The target is a probable nicotinate-nucleotide pyrophosphorylase (carboxylating) from Pseudomonadota.

Target sequence: MISQLKDTIYSNVYHSLQEDMVADDITAALIPPERQAIARVICRENATICGRLWFDEVFHQLDPSIQLNWQVKEGERVLPNQEIVQLKGCARNLLTGERCALNFLQTLSGTASISAYYTNLVKDLPVKLLDTRKTLPGLRLAQKYAVKIGGCFNHRLGLHDAFLIKENHIAACGGIKESVATARAIAPNKPIEMEVESIEEFREAKAAGVDTVMLDNFSLTTLRETVLLNKSLGGKSLWLEASGGITEKNLLTIAATGVDYISIGALTKNCKAVDLSMGFIKAK

Starting minibinder sequence: HSEESRRRRERQLQQRIYRLRDKLFKAMEELFDLQDAMERRRRRRGRDDDDDEDEREFARRRRQIQELIEKLEEELQDANSELFRLDRRRRH

The predicted pose of the binder on its target:
């Protein structure tokens, strides 16, 4: 995945600047073209900063002579009213790029901040918190990156990355055993995860030799029962992932059941942008 | 002479900043690729199949990459600060 993040940053920024029609910023034309300025970005709340690479890329594509001096590192926690970056350069281009740059930084910092919050809630437990494919359209890799910056982990990046076998796949394949055998034949090195909705399906999935079982909308009682059953049945214990209806209020209780993973759609689906603003501190 | 020398140093700093950003980028990708590879190995290896030596090796490699990232961040900050100082020396 070495070049994939670089390509996604470039593409995200390119399309954002095209959407904003940055080549035709009629308001920036009010300013003399030679005018130079110094601007700063201030964070107005507690947050985990994420998205410096996207922020930088916005200005790199607009005007690579714009100088950026970051005061905080990627993933650093900041306090309300903290200055996080200064910018120096052409005043027109600073203003033209402002919104696109802040949109990425605000949105990705939002995902990193909620991920860091959830990470802290379970910091004393061995459970790993996973994202989902419930991402903002076009921002899949950016949000999964922000999840990792916040201390959580990535579920599969997309449909190509790992098998997640669900009820409809099982029916179309002719059964659990058949679906697992076919998956191993197609891609023997890819992990197989199967979504189950009952203890009976868990037993079948275990017998079929999957790597991970997603326990979808299991009650606390059934989660505990499944953890015990996983240990007591013969053969290798499976990785257990709890899914469905996860909130900050039930996270710790679910984590205490002994599941290995908890997937949380809210990390990427419930987007709350961090409150950032840019303002000139010197113009000449 | 001195104006031409200043402009040459500015271009050198800008090019260095670009290279440092690229190196930082690649180091961050390498860190995440390492973490993902370790997770895939754990999932395929099985829940009961602990490998303490594998975990220690992962931790050593992760620390090495994190130290590189910190060094690159420092170099990048220093280069940016020097570039900002060159502009200040242009004032009347």

Every structure and binding outcome described here is predicted by computation rather than measured.

## Step 1: Q77L/D87L

Both swaps put leucine on the binder's second helix, where Gln77 grazes target Asn69 and Trp70, and Asp87 hydrogen-bonds to target Gln67 and rests against Lys88. In comparison to the running best, here the starting design, the binder carrying Q77L/D87L shows a predicted loss of affinity.

Neither leucine finds a lasting partner, so the pair probably gives up a polar contact for nothing in return. Both swaps are dropped.

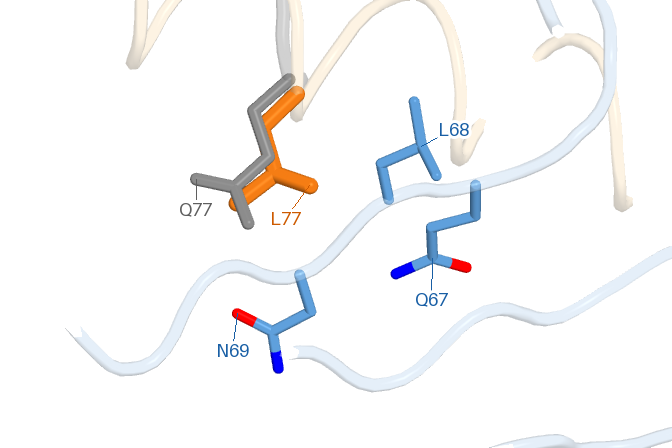
Q77L near target Gln67, Leu68 and Asn69, with the old binder overlaid on the new pose; the old side chain is gray, the new one orange and target residues blue. Only one of the repeated predictions is pictured each time, with dashes for its possible hydrogen bonds; some don't hold up in repeat predictions, and the text doesn't count them.

## Step 2: R21A/E73Q

Binder Arg21, on the first helix, forms salt bridges with target Asp56 and Glu57, while binder Glu73, on the second, pairs with target Arg52. With R21A/E73Q included, the binder is expected to underperform the running best.

Ala21 makes no stable contact, and Gln73 only brushes target Lys73. Removing complementary charges is the likely cost, though its split between the swaps is unknown. Neither is kept.

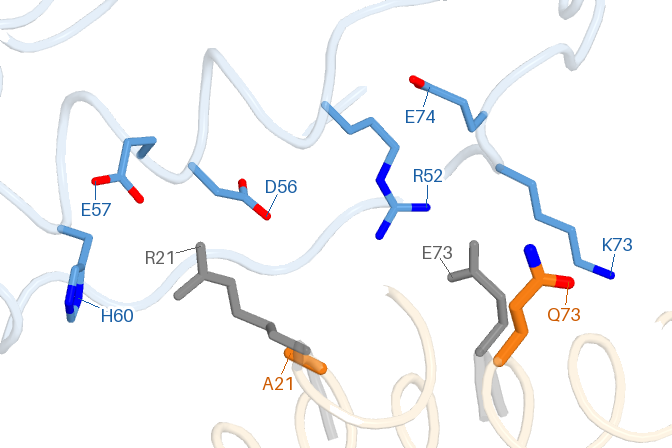
R21A/E73Q with target Arg52, Asp56, Glu57 and Lys73.

## Step 3: R45N

At the end of the binder's first helix, Arg45 hydrogen-bonds through its backbone to target Lys236. Judged against the running best, the R45N variant's modelled hold is neither firmer nor looser.

Asn45 has no regular partner, suggesting that the bond matters little. Arginine stays.

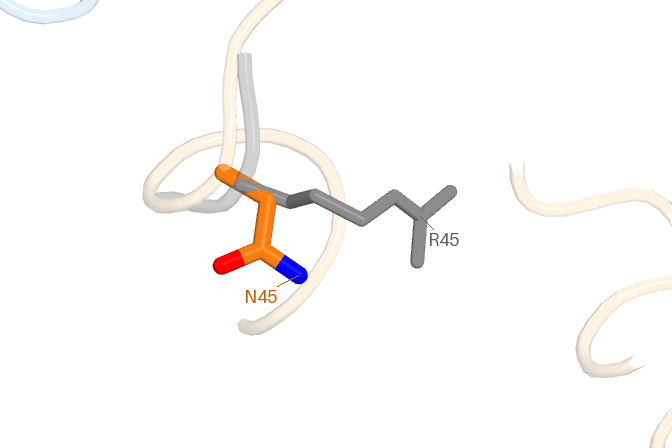
R45N, with no target residue near enough to draw.

## Step 4: M28Y/R43G

On the binder's first helix, Met28 sits against target Leu53, Glu74 and Tyr145. Binder Arg43 lies on target Trp239 and Tyr261, with a backbone hydrogen bond to the tryptophan. M28Y/R43G vs. the running best: predicted to be equivalent.

Tyr28 retains the Leu53 and Glu74 contacts, Gly43 hardly reaches the target, and binder Asp36 loses its salt bridge to target Lys148. The contacts don't explain why these losses are tolerated. The starting design remains the running best.

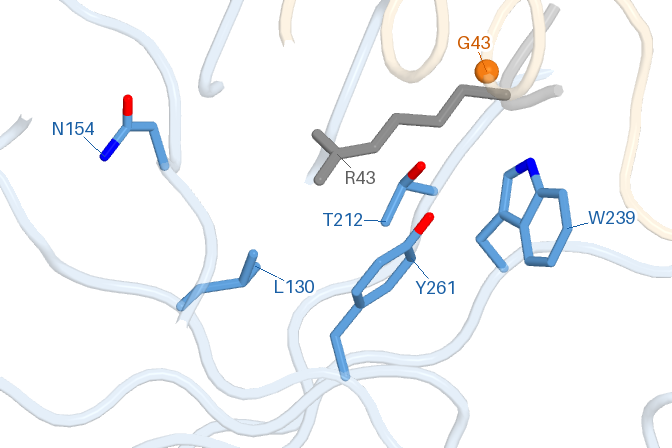
R43G with target Leu130, Trp239 and Tyr261.

## Step 5: M28F/Q77M

This step revisits binder Met28, beside target Leu53, Glu74 and Tyr145, and binder Gln77, with its faint hold on target Asn69 and Trp70. Compared with the running best, the binder carrying M28F/Q77M shows a computed gain in affinity.

Phe28 meets target Glu74 and Ile149, and Met77 settles against target Val72 and Lys73. A rigid ring and a flexible nonpolar chain may each improve packing, but neither can be credited alone. Both carry forward.

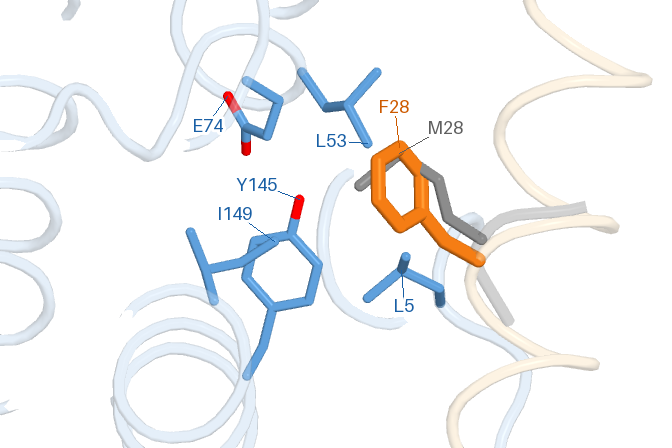
M28F among target Leu53, Glu74, Tyr145 and Ile149.

## Step 6: R43T

In the running best, binder Arg43 touches target Trp239 and Tyr261 and forms salt bridges with Glu193 and Glu241. With R43T in place, the binder is predicted to track the running best closely.

Thr43 leans on target Pro191 and Asp211 instead. Despite its many partners, the arginine appears replaceable, as step 4 also suggests. The swap is not adopted.

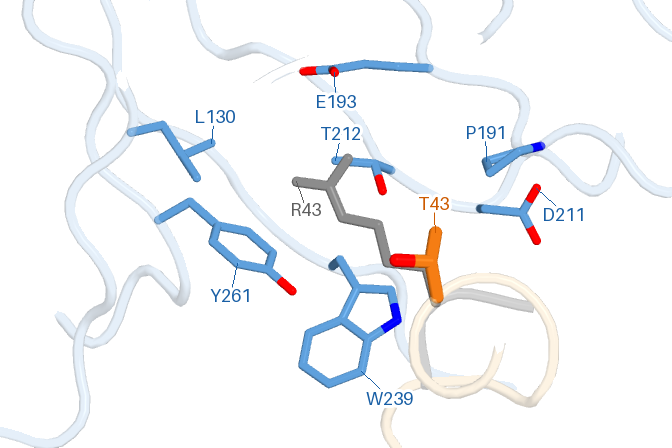
R43T with target Pro191, Glu193, Asp211 and Trp239.

## Step 7: N80E/R85N

On the binder's second helix, Asn80 touches target Leu68, while Arg85 has no consistent contact. Judged against the running best, the N80E/R85N variant's predicted hold is firmer.

Glu80 still touches Leu68 and takes over the salt bridge to target Arg52 from binder Glu73, despite the negative charge of target Asp56 nearby. Asn85 remains unengaged, making Glu80 the likelier contributor, although it is not tested alone. Both swaps join the running best.

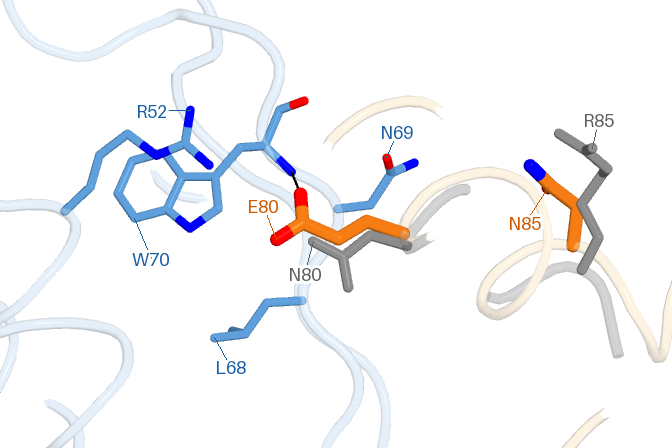
N80E/R85N with target Arg52, Leu68, Asn69 and Trp70.

## Step 8: F28Q/E73K

Binder Phe28 nestles among target Glu74, Tyr145 and Ile149. Binder Glu73 lies against target Lys73 and hydrogen-bonds to the backbone of target Glu74. F28Q/E73K vs. the running best: predicted to be far weaker.

The binder cannot be placed reliably, so there are no new contacts to interpret. Plausibly, polar glutamine suits the ring's niche poorly, and the new lysine is repelled by target Lys73 and Arg52. Both are discarded.

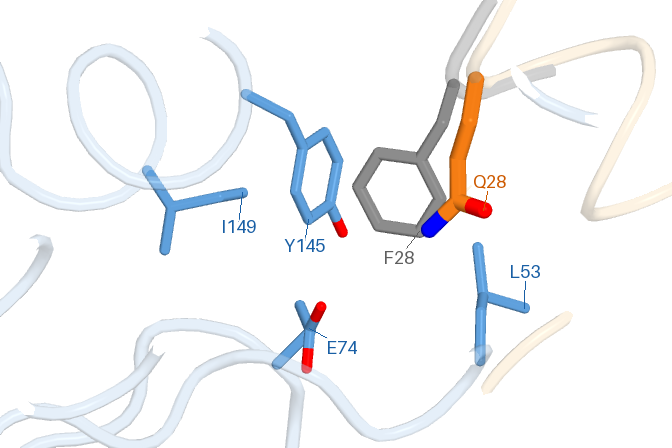
F28Q with target Leu53, Glu74, Tyr145 and Ile149.

## Step 9: F25V

Phe25, on the binder's first helix, presses against target Lys6, Ile9 and Leu53. In comparison to the running best, the binder carrying F25V gains predicted affinity.

Val25 keeps those partners and adds target Leu5. Nearby, binder Leu24 now reaches target Leu53, and binder Glu29 reaches target Ser3. The smaller hydrophobic side chain probably lets the helix seat more snugly. The swap is kept.

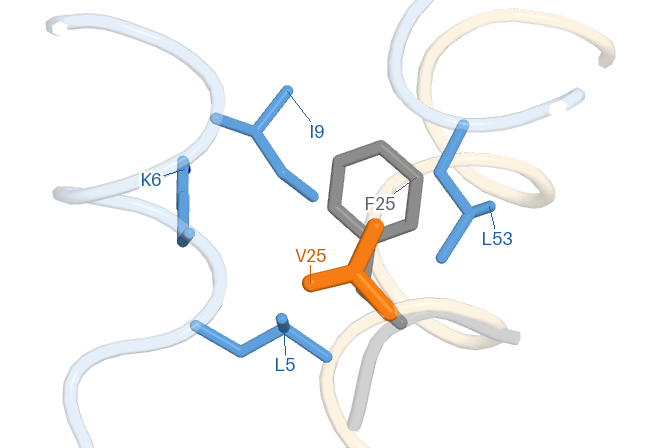
F25V against target Leu5, Lys6, Ile9 and Leu53.

## Step 10: E10S/E80P

Early in the binder's first helix, Glu10 skims target Gln67. Binder Glu80 pairs with target Arg52, touches Leu68 and hydrogen-bonds to the Trp70 backbone. As long as E10S/E80P is included, the binder is expected to fall short of the running best.

Ser10 finds no lasting contact, and Pro80 rests only on target Asn69. Proline lacks glutamate's polar interactions and tends to distort helices, which may explain the loss even though binder Glu73 regains target Arg52. The pair is dropped.

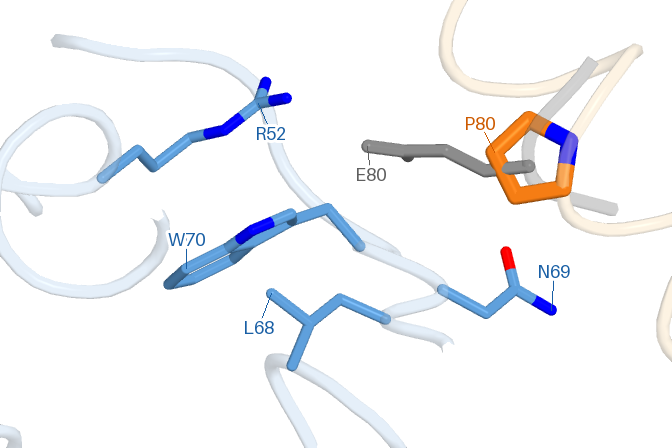
E80P with target Arg52, Leu68, Asn69 and Trp70.

## Step 11: E39R/F84L

Binder Glu39, on the first helix, forms a salt bridge with target Lys128 and a hydrogen bond with Tyr261. Binder Phe84, on the second, spreads across target Gln67, Asn69, Gln86, Leu87 and Lys88. Judged against the running best, the E39R/F84L variant's computed hold is much looser.

Arg39 turns to target His155 and Asp161, Leu84 only grazes the ring's former patch, and binder Val25 loses target Leu5 and Ile9. The charge reversal, the missing ring or both may shift the binder out of its seat. Neither swap survives.

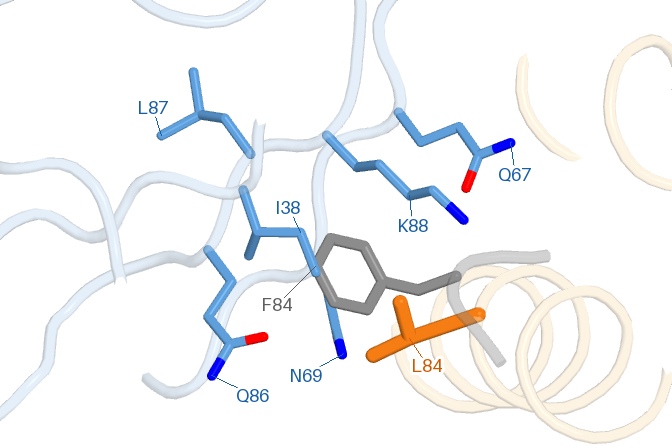
F84L with target Gln67, Asn69, Gln86, Leu87 and Lys88.

## Step 12: L76R/A79S

On the binder's second helix, Leu76 leans on target Arg52, and Ala79 has no regular partner. L76R/A79S vs. the running best: about equal in predicted binding.

Arg76 pairs with target Asp56 but sits near the positive Arg52, whose salt bridge moves from binder Glu80 back to Glu73. Ser79 stays unengaged. The gains and costs may cancel, and the running best is unchanged.

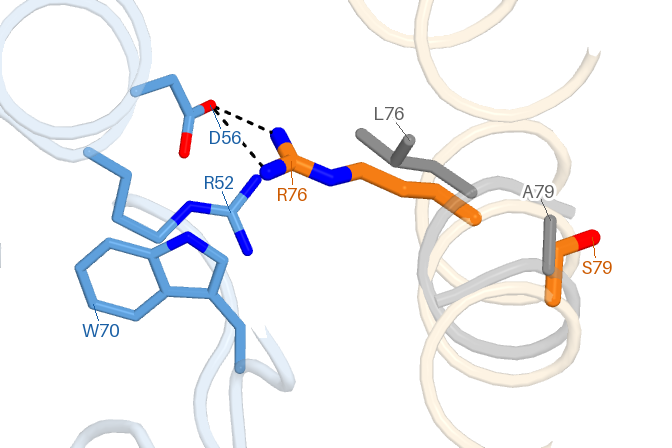
L76R/A79S with target Arg52, Asp56 and Trp70.

## Step 13: F28G/D33F

Binder Phe28 contacts target Glu74, Tyr145 and Ile149, while binder Asp33, further along the same helix, currently holds nothing. Compared with the running best, the binder carrying F28G/D33F loses predicted affinity.

Gly28 merely brushes target Leu5, and Phe33 finds target Leu157. That new contact apparently cannot offset the missing ring at position 28, and glycine may also loosen the helix. Both swaps are set aside.

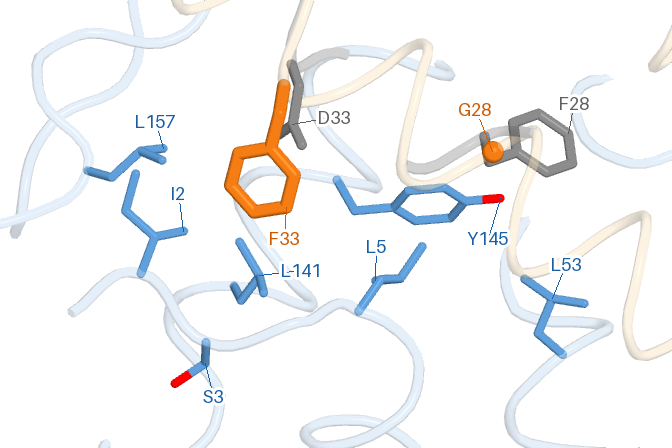
F28G/D33F with target Leu5, Leu53, Tyr145 and Leu157.

## Step 14: R91D

Arg91 sits in the binder's tail, with no persistent target contact in the running best. With R91D included, the binder is expected to perform about the same.

Asp91 is similarly detached, which probably explains why reversing the charge matters so little. Arginine is retained.

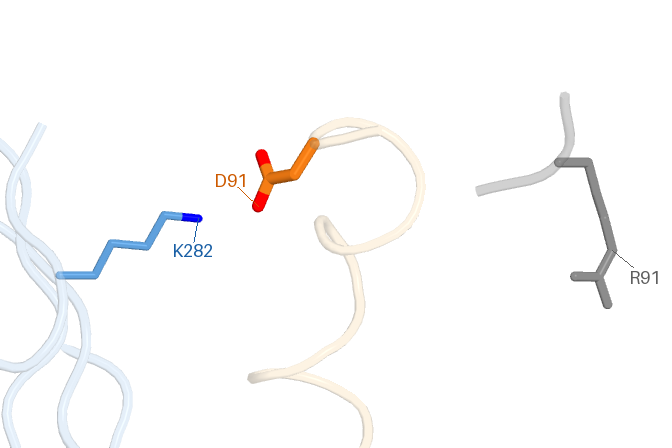
R91D near target Lys282, with the old binder overlaid on the new pose.

## Step 15: K26D/D87S

Neither Lys26 on the binder's first helix nor Asp87 on its second has a stable target partner in the running best. Judged against that design, the K26D/D87S variant's predicted hold is essentially unchanged.

Asp26 forms a salt bridge with target Lys6, and Ser87 hydrogen-bonds to target Lys88. These additions may do little more than replace interactions with water. Neither is carried forward.

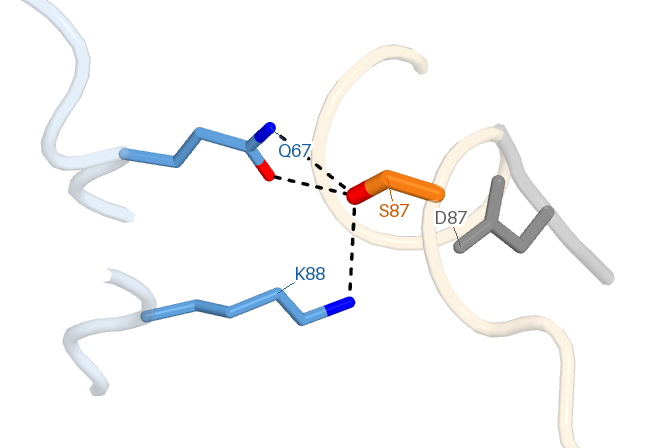
D87S with target Gln67 and Lys88.

## What this target wants

The overall best is the design from step 9, carrying F25V/M28F/Q77M/N80E/R85N. It is predicted to bind far better than the start, with a confidently modelled interface.

Final sequence: HSEESRRRRERQLQQRIYRLRDKLVKAFEELFDLQDAMERRRRRRGRDDDDDEDEREFARRRRQIQELIEKLEEELMDAESELFNLDRRRRH

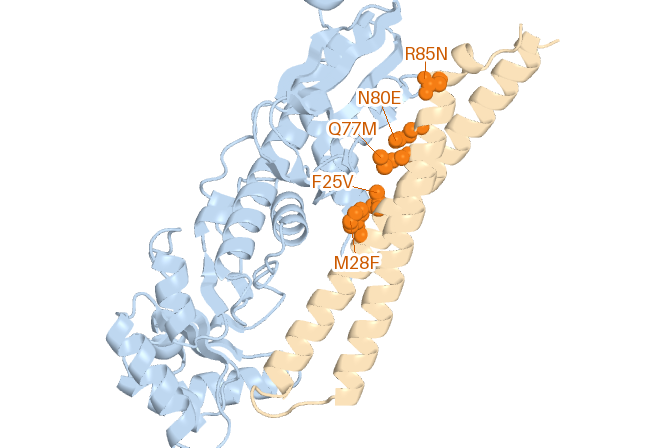
The final complex, with the target pale blue, the binder pale orange and side chains that differ from the start as orange spheres.

On the binder's first helix, the predictions favor a hydrophobic face with well-matched side-chain sizes. Compact Val25 fits target Leu5, Ile9 and Leu53, and is the only improvement isolated by a single swap. Binder Phe28 and the unvaried Phe32 supply rings against target Tyr145 and Ile149. On the second helix, the favored design has nonpolar Met77 beside target Val72 and Lys73, and aromatic Phe84 across the patch around target Gln67 and Lys88.

Complementary charges surround this packing: binder Arg21 with target Asp56, binder Glu39 with target Lys128, and binder Glu73 and Glu80 near target Lys73 and Arg52. Binder positions 43, 45 and 91 tolerate the swaps tried, and extra polar contacts do not automatically help.

The predictions argue against glycine or glutamine at binder position 28, proline at 80, leucine at 84, leucines at 77 and 87 together, and removing or reversing the complementary charges. Each of those warnings comes from paired swaps, so the blame on any one residue remains an inference.